The target is non-specific lipid transfer protein GPI-anchored 22 from Arabidopsis thaliana: ELSQDIKGCQDAMSDLYSCLPFVTNKAKAPDSTCCSTLKVKIDKGQTRKCLCTLVKDRDDPGLGFKVDANRAMSLPSACHVPANISQCPDLLHLLPDSPASQIFKQFTESSSQTVGHKAVSTS

The starting antibody Fv, with its heavy (H:) and light (L:) chains each numbered sequentially: VH: QITLKESGPTLVKPTQTLTLTCTFSGFSLSILAYAVSWIRQPPGKALEWLALIYGGGSTKNNPSLKSRLTVTKDTSKNQVVLTMTNMDPVDTATYYCARLNFADGKSYWGQGTLVTVSS VL: DIQMTQSPSSLSTSVGDRVTITCRASQGISNYLAWYQQKPGKAPKLLIYEASSLESGVASRFSGSGSGTDFTFTISSLQPEDVATYFCQQILTPPFTFGQGTKLEIK

A model of the two together, with the target as the first chain:
């Protein structure tokens, strides 16, 4: 019962398999292969959208592993890769107040604490 | 129960192309964490990893052989196919397929098939 | 490519003895290391995965330890049925390379 979003990510995620120990909470930090591949791939093709999909569908048995949402959302910063996955609701075309969007709001607030202080102007 | 079985020719002449099929049951290659690997072992020698195909369809080949190797899959038939071009007597080996689960690093192996390359 | 160096290449010892085989990776592989037993004419059989986890159905006299670059495989008390060749394999990054093997015999 693999979701359509996960089926669309199979190729992108096979390039990032070395990131699995970090995002499944088996390793405390991503290894150098994971980070090198992420740096090359995060803004190409479907890779950023697919990281968002892993968080959204983290409980889908078709993955074959259990994703830790905090780890997955923090992966770019853990690798020192300048990528903003806080935009996951927009990338996945989620309704702003949907249950799926709320998942990302929760992790975006945690992520801004771990990446340091950032002054955000509203207007 | 998980099974994998290698099939194809047991005797190949030098310069010919080898085609081996891995037929498996007890798992689905559509699971993202799974891949099927090909490994060979020359008689009395160490194991050599050749190639794999991920559940998502991308492949990786051993760089020392990469221009000679092609791996494809047919998910509806539970099959993975290895093609290896320009066979030479040094390629005589037992060829295995195995399912790798990236979530835990476990592999399940087929029984292997001996391929002899000689005139 | 990550080179896996296995030591010793062969070992002859007595039933009941402790057996130690080492495997060294040319660069860090965390715990992405498997140990296999292979008997003549058979496919390798998985004994240890994730460097130290015992596969289901494998006797408790087998164990593994290590992380990073240095790994150890141990048979706590050698049994006659343990005569085989033992291999390590790294599963961090393709090519998923193997050690050269350790042939274990009984005196």
């Amino acid at each position: 019962e693999l979701s359509q979003d996960i089926k669309g990510c199979q190729d992108a995620m096979s390039d990032l398999y070395s990131c699995l120990p970090f995002v499944t909470n088996k390793a405390k930090a991503p290894d150098s292969t994971c980070c090198s591949t992420l740096k090359v791939k995060i803004d190409k093709g479907q890779t950023r959208k697919c990281l968002c999909t892993l968080v959204k569908d983290r409980d889908d048995p078709g993955l074959g592993f259990k994703v830790d949402a905090n780890r997955a959302m923090s992966l770019p910063s853990a690798c020192h890769v300048p990528a903003n996955i806080s935009q996951c609701p927009d990338l996945l075309h989620l309704l702003p107040d949907s249950p799926a969007s709320q998942i990302f709001k929760q992790f975006t607030e945690s992520s801004s604490q771990t990446v340091g202080h950032k002054a955000v102007s509203t207007s | 129960q998980i099974t994998l079985k290698e099939s194809g020719p047991t005797l190949v002449k030098p310069t010919q192309t080898l085609t081996l099929t891995c037929t498996f049951s007890g798992f689905s290659l559509s699971i993202l964490a799974y891949a099927v690997s090909w490994i060979r072992q020359p008689p009395g020698k160490a194991l050599e990893w050749l190639a794999l195909i991920y559940g998502g369809g991308s492949t990786k080949n051993n760089p020392s052989l990469k221009s000679r190797l092609t791996v494809t899959k047919d998910t509806s038939k539970n099959q993975v196919v290895l093609t290896m071009t320009n066979m030479d007597p040094v390629d005589t080996a037992t060829y295995y397929c195995a399912r790798l689960n990236f979530a835990d690093g476990k592999s399940y192996w087929g029984q292997g098939t001996l391929v002899t390359v000689s005139s | 490519d990550i080179q896996m160096t296995q030591s010793p290449s062969s070992l002859s010892t007595s039933v009941g003895d402790r057996v130690t085989i080492t495997c060294r990776a040319s660069q860090g592989i965390s715990n992405y290391l498997a140990w296999y037993q292979q008997k003549p004419g058979k496919a390798p059989k998985l004994l240890i995965y994730e460097a130290s986890s015992l596969e289901s159905g494998v006797a408790s006299r087998f164990s593994g330890s290590g992380s990073g670059t240095d790994f150890t495989f141990t048979i706590s008390s050698l049994q006659p049925e343990d005569v085989a060749t033992y291999f390590c394999q790294q599963i961090l990054t393709p090519p998923f390379t193997f050690g050269q093997g350790t042939k274990l015999e009984i005196k």

All structures and binding changes here come from a computational model judging predicted interfaces, and none is measured.

## Round 1: L:Y32F and L:T93S

L:Tyr32 in CDR-L1 rests against the target's Pro21 (target residues carry no prefix), while L:Thr93 in CDR-L3 has no lasting contact. With both mutated, predicted affinity rises, and this design becomes the incumbent.

L:Phe32 keeps Pro21 and adds Ser18, whereas L:Ser93 stays off the target. Losing the hydroxyl may let the ring settle closer to the helix, though neither mutation is tested alone.

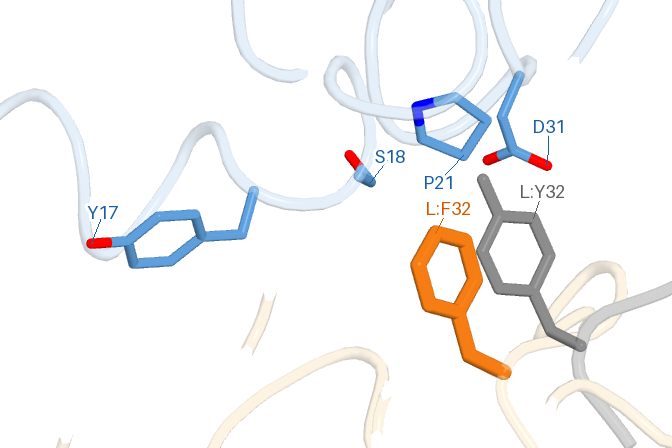
L:Y32F beside Tyr17, Ser18 and Pro21, with the old side chain gray, the new one orange and target residues blue. Here and below, any dashes link polar atoms that lie close in one sampled model; the text counts only contacts that most of the models share.

## Round 2: L:F96Y

This mutation adds a hydroxyl to L:Phe96, a CDR-L3 residue with no consistent target contact. Predicted affinity is about the same, so the incumbent stays.

The tyrosine does not engage the target either. Backbone hydrogen bonds appear from H:Gly57 and H:Ser58 to Gln10, without evident benefit.

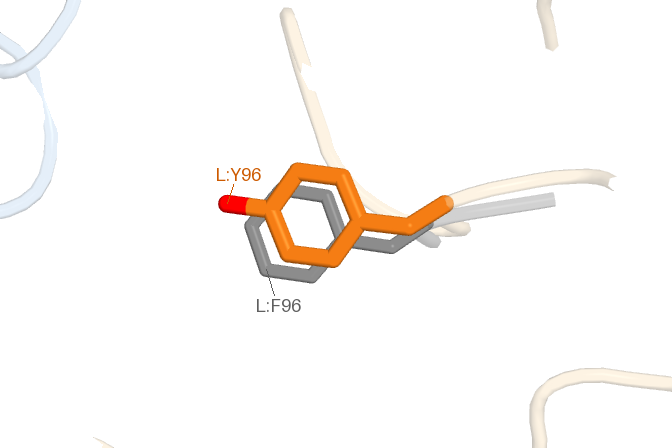
L:F96Y, with no target residue near enough to draw.

## Round 3: H:L32F, H:F102L and L:L92Y

H:Leu32 in CDR-H1 lies against Ile6 and Leu63, and its backbone hydrogen-bonds to Tyr17 and Gly62. H:Phe102 in CDR-H3 contacts Tyr17, and L:Leu92 in CDR-L3 contacts Thr33. The triple mutant is less likely to bind, by the model, and is dropped.

H:Phe32 reaches further, to residues including Leu2, Cys9 and Phe65, and H:Leu102 still meets Tyr17. L:Tyr92 hydrogen-bonds to Asp31, but L:Ser30 loses its own bond there, H:Tyr54 leaves Tyr17 and L:Phe32 leaves Ser18. The new rings may gain their contacts by displacing useful neighbors.

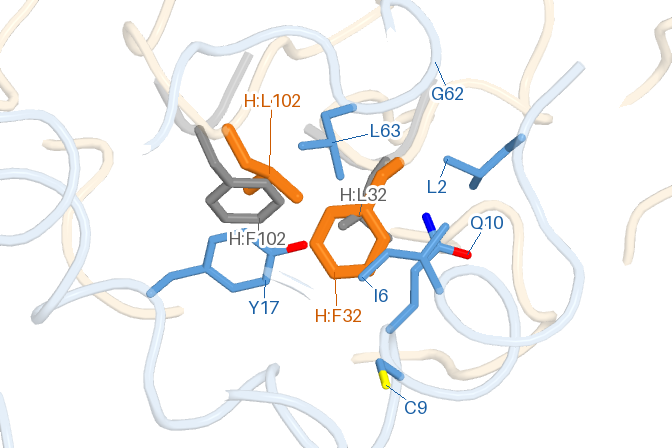
H:L32F and H:F102L among Ile6, Gln10, Tyr17 and Leu63.

## Round 4: L:S30R

L:Ser30 in CDR-L1 hydrogen-bonds to Asp31, with which an arginine could in principle form a salt bridge. The predicted effect is strongly negative, and serine stays.

The model cannot place this variant reliably, so there are no new contacts to read. One inference is that the site suits a short hydrogen-bonding side chain and cannot fit a long one, even with a complementary charge.

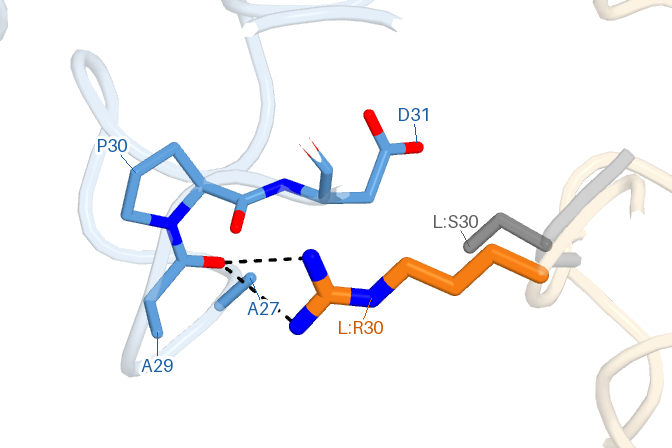
L:S30R near Ala27, Ala29, Pro30 and Asp31.

## Round 5: H:Y54N and H:G55T

In CDR-H2, H:Tyr54 leans on Ser14 and Tyr17, and H:Gly55 only grazes Gln10. The predicted effect of replacing both is roughly neutral, leaving the incumbent in place.

H:Asn54 hydrogen-bonds to Ser14, and H:Thr55 brushes Leu2 and Gln10. Tyr17 trades the backbone of H:Leu32 for those of L:Leu92 and L:Ser93 as bonding partners, while H:Gly56 lets go of Gln10. Gains and losses seem to cancel.

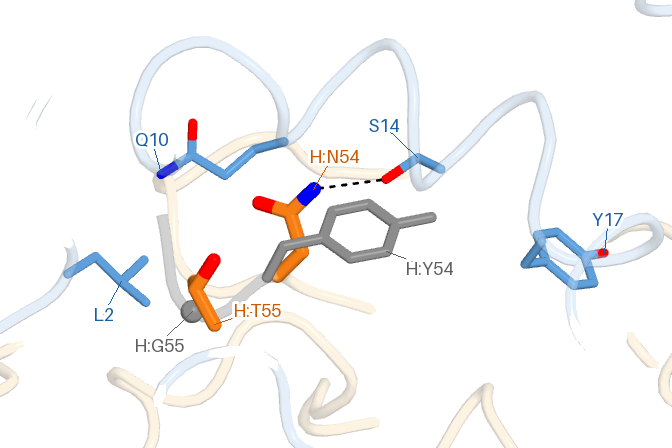
H:Y54N and H:G55T with Leu2, Gln10, Ser14 and Tyr17.

## Round 6: H:I31Q and L:L92Y

H:Ile31 in CDR-H1 covers Gly62, and L:Leu92 sits against Thr33. Predicted affinity falls sharply when they change, and the pair is discarded.

No dependable binding arrangement emerges, so contacts cannot explain the drop. A polar glutamine over Gly62, a bulky ring in CDR-L3 or both could be responsible.

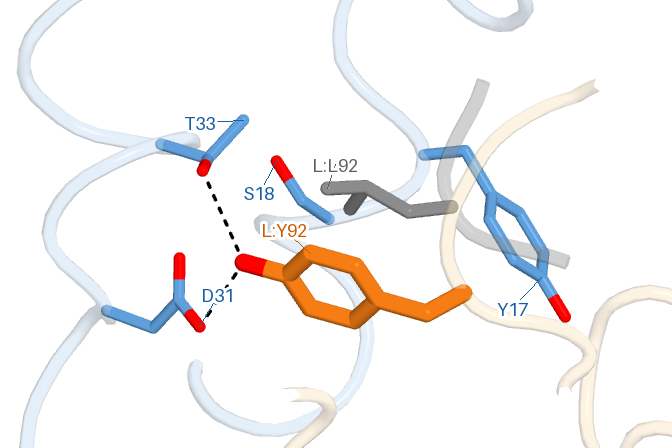
L:L92Y near Tyr17, Ser18, Asp31 and Thr33.

## Round 7: H:L32Q

An amide replaces the hydrophobic tip of H:Leu32, which touches Ile6 and Leu63. This is predicted to destabilize the complex, so leucine remains.

Glutamine preserves the backbone bonds, adds a hydrogen bond to Tyr17 and touches Leu2, Met13 and Leu63, but it loses Ile6. The extra bond probably does not repay the cost of stripping water from an amide in such nonpolar surroundings.

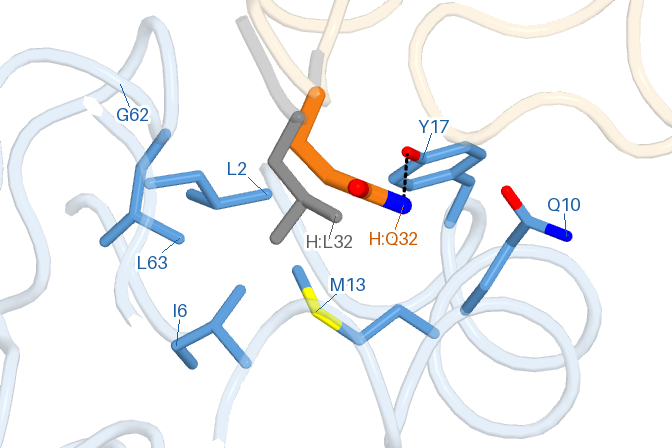
H:L32Q among Leu2, Ile6, Met13, Tyr17 and Leu63.

## Round 8: H:F102L and H:A103P

These CDR-H3 neighbors have different jobs: H:Phe102 lies against Tyr17, and the H:Ala103 backbone hydrogen-bonds to Lys26. By the model, the double mutant is far less likely to bind, and it is not kept.

H:Leu102 holds Tyr17 and adds a backbone bond to it, while H:Pro103 meets Phe65 but lacks the Lys26 bond. The bonds from H:Leu32 to Tyr17 and L:Ser30 to Asp31 also disappear. Proline's restricted backbone may reshape the loop, although losing the aromatic ring could matter too.

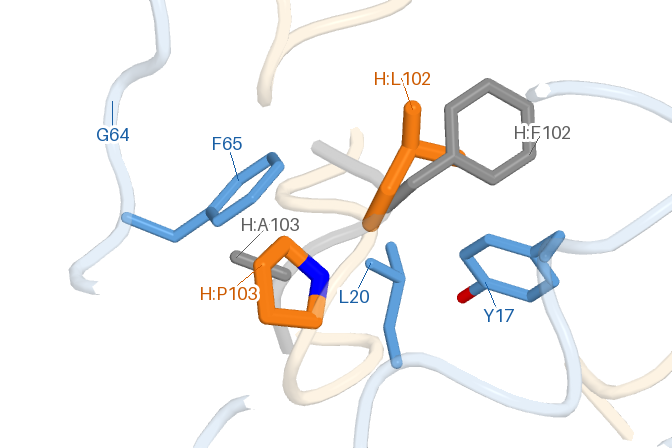
H:F102L and H:A103P beside Tyr17, Leu20, Gly64 and Phe65.

## Round 9: H:K60H, H:F102Y and L:F96Y

H:Lys60 in CDR-H2 forms a salt bridge with Asp15, H:Phe102 contacts Tyr17, and L:Phe96 has no regular partner. Together the mutations leave predicted affinity essentially level, and the incumbent stands.

Histidine gives up the salt bridge, H:Tyr102 keeps Tyr17, and L:Tyr96 remains unengaged. Either the bridge is worth little or opposing effects are hidden in the combination.

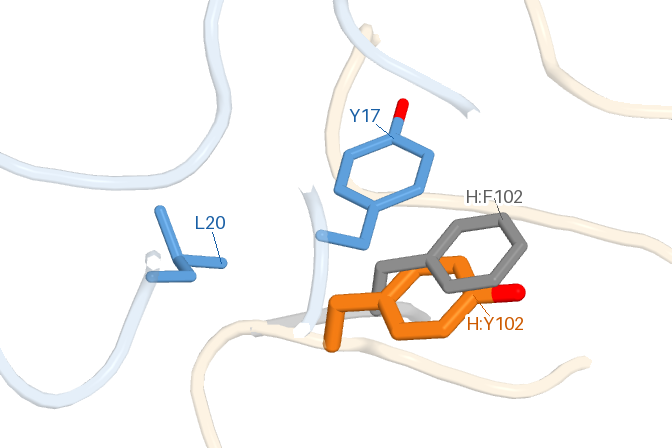
H:F102Y with Tyr17 and Leu20.

## Round 10: H:Y54L, H:K60R and L:L92Y

Beforehand, H:Tyr54 touches Ser14 and Tyr17, H:Lys60 pairs with Asp15, and L:Leu92 meets Thr33. The set is predicted to destabilize the complex severely and is rejected.

H:Arg60 preserves the salt bridge, but H:Leu54 reaches only Ser14, and several heavy-chain backbone bonds rearrange. As in round 3, L:Tyr92 bonds to Asp31 while L:Ser30 loses it. That recurring exchange makes L:L92Y a suspect, though it is never isolated.

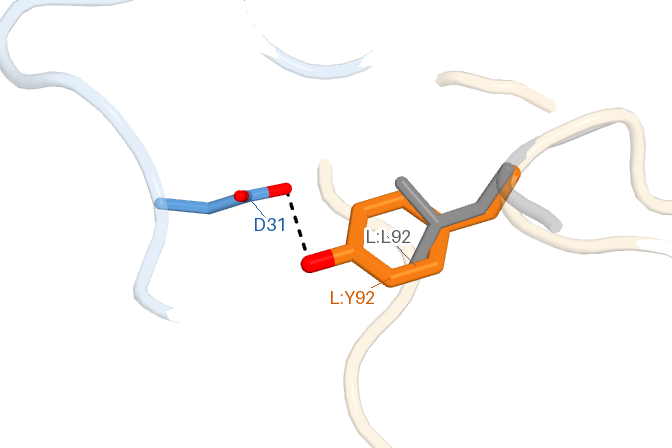
L:L92Y near Asp31, with the old binder laid onto the new pose.

## Round 11: H:L32I

H:Leu32, against Ile6 and Leu63, becomes its beta-branched isomer. The variant is about as likely to bind, by the model, and leucine is retained.

Isoleucine keeps those contacts and the backbone bonds, and also touches Met13. Alongside the glutamine result, this suggests that aliphatic character matters more here than exact branching.

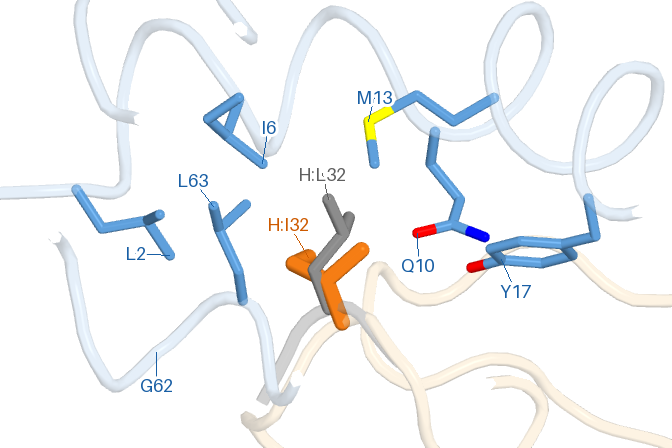
H:L32I among Ile6, Met13, Tyr17, Gly62 and Leu63.

## Round 12: H:K60H

The histidine from round 9 now comes alone, replacing the lysine that pairs with Asp15. Predicted affinity rises slightly, enough to make a new incumbent.

H:His60 merely skims Ser14. Elsewhere H:Ala103 gains Phe65 and H:Tyr54 loses Ser14. These shifts do not clearly explain the gain, but the salt bridge appears dispensable, as solvent-exposed ones often are.

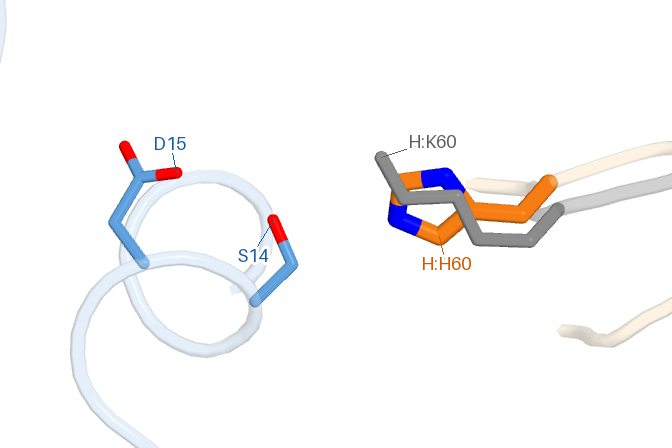
H:K60H beside Ser14 and Asp15.

## Round 13: H:F102Y

With H:His60 in place, a hydroxyl is added to the H:Phe102 ring that lies against Tyr17. The predicted effect is negative, and the incumbent holds.

H:Tyr102 still contacts Tyr17, and H:Tyr54 regains Ser14, but H:Leu32 loses Gln10 and Met13. The hydroxyl finds no hydrogen-bond partner on the target and, in this background, may nudge CDR-H1 out of its best fit.

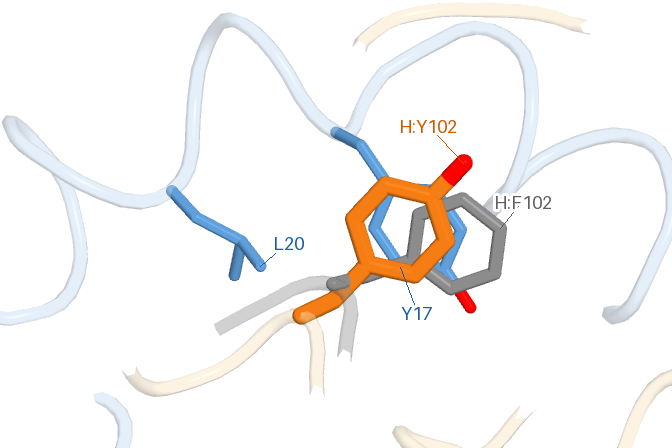
H:F102Y next to Tyr17 and Leu20.

## Round 14: H:N101D, H:F102Y and L:N31Y

The same change at the Tyr17 contact comes with mutations of H:Asn101 in CDR-H3 and L:Asn31 in CDR-L1, neither of which regularly touches the target. The combination is predicted to stabilize the complex, and all three mutations carry forward.

L:Tyr31 now lies on Pro21, H:Tyr102 keeps Tyr17, and H:Asp101 stays off the target. New hydrogen bonds link H:His60 to Asp11 and the H:Leu32 backbone to Gln10. Aromatic rings pair well with proline, making L:Tyr31 a plausible contributor, but H:Asp101 could also help by adjusting its loop. Given round 13, H:F102Y seems to need these companions to offset or accommodate it.

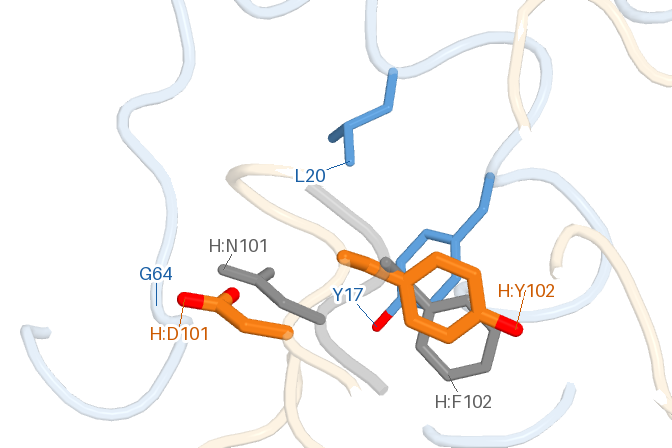
H:N101D and H:F102Y near Tyr17, Leu20 and Gly64.

## Round 15: H:I31L and L:I29R

H:Ile31 rests on Gly62, while L:Ile29 in CDR-L1 makes only glancing contact with Thr33. Predicted affinity falls, and neither mutation is adopted.

H:Leu31 extends to Gly64, H:Leu32 gains a backbone bond with Leu63, and L:Arg29 still just grazes Thr33. The contacts do not explain the loss. Perhaps the light-chain isoleucine supports its loop in a way arginine cannot.

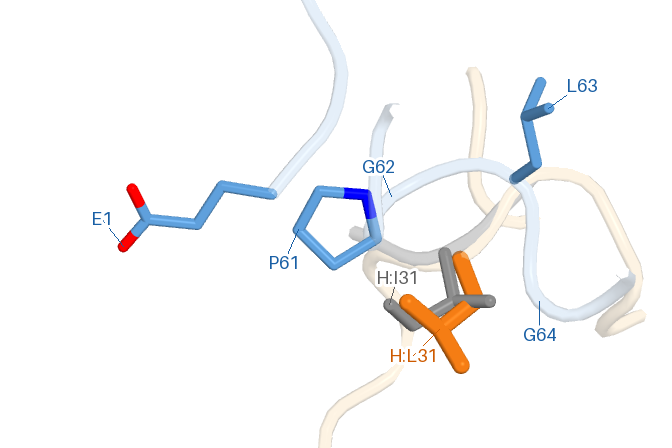
H:I31L with Pro61, Gly62, Leu63 and Gly64.

## The final design and what the target wants

The best design is the round 14 incumbent, carrying H:K60H, H:N101D, H:F102Y, L:N31Y, L:Y32F and L:T93S. By the model, it is far more likely to bind than the starting Fv, and its interface is predicted with confidence.

Its sequence: VH: QITLKESGPTLVKPTQTLTLTCTFSGFSLSILAYAVSWIRQPPGKALEWLALIYGGGSTHNNPSLKSRLTVTKDTSKNQVVLTMTNMDPVDTATYYCARLDYADGKSYWGQGTLVTVSS VL: DIQMTQSPSSLSTSVGDRVTITCRASQGISYFLAWYQQKPGKAPKLLIYEASSLESGVASRFSGSGSGTDFTFTISSLQPEDVATYFCQQILSPPFTFGQGTKLEIK

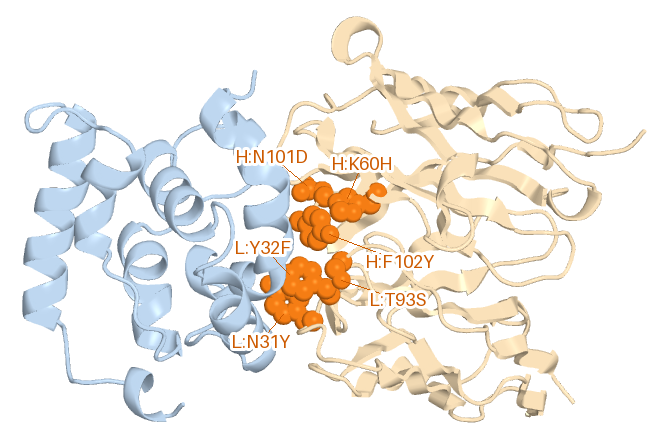
The whole final complex, with the target pale blue, the binder pale orange and side chains that differ from the start as orange spheres.

On the heavy chain, the predictions favor leucine or isoleucine at H:32, set among Ile6, Met13 and Leu63, with the CDR-H1 backbone bonded to Gly62 and Leu63. They favor an aromatic ring at H:102 against Tyr17, with the choice of phenylalanine or tyrosine depending on the other mutations, and an H:Ala103 backbone free to bond to Lys26. CDR-H2, facing Gln10, Asp11 and Ser14, tolerates some polar changes, and histidine at H:60 slightly outdoes the lysine that pairs with Asp15.

On the light chain, the favored pattern is a small L:Ser30 bonded to Asp31, followed by aromatics at L:31 and L:32 covering Pro21, Tyr17 and Ser18. L:Leu92 also meets Ser18, and L:Glu50 forms a salt bridge with Lys26 that no round tests.

The predictions argue directly against arginine at L:30 and glutamine at H:32. Phenylalanine at H:32, leucine at H:102, proline at H:103, tyrosine at L:92, arginine at L:29 and replacements for H:Ile31 also deserve caution, though the evidence against them comes only from combinations.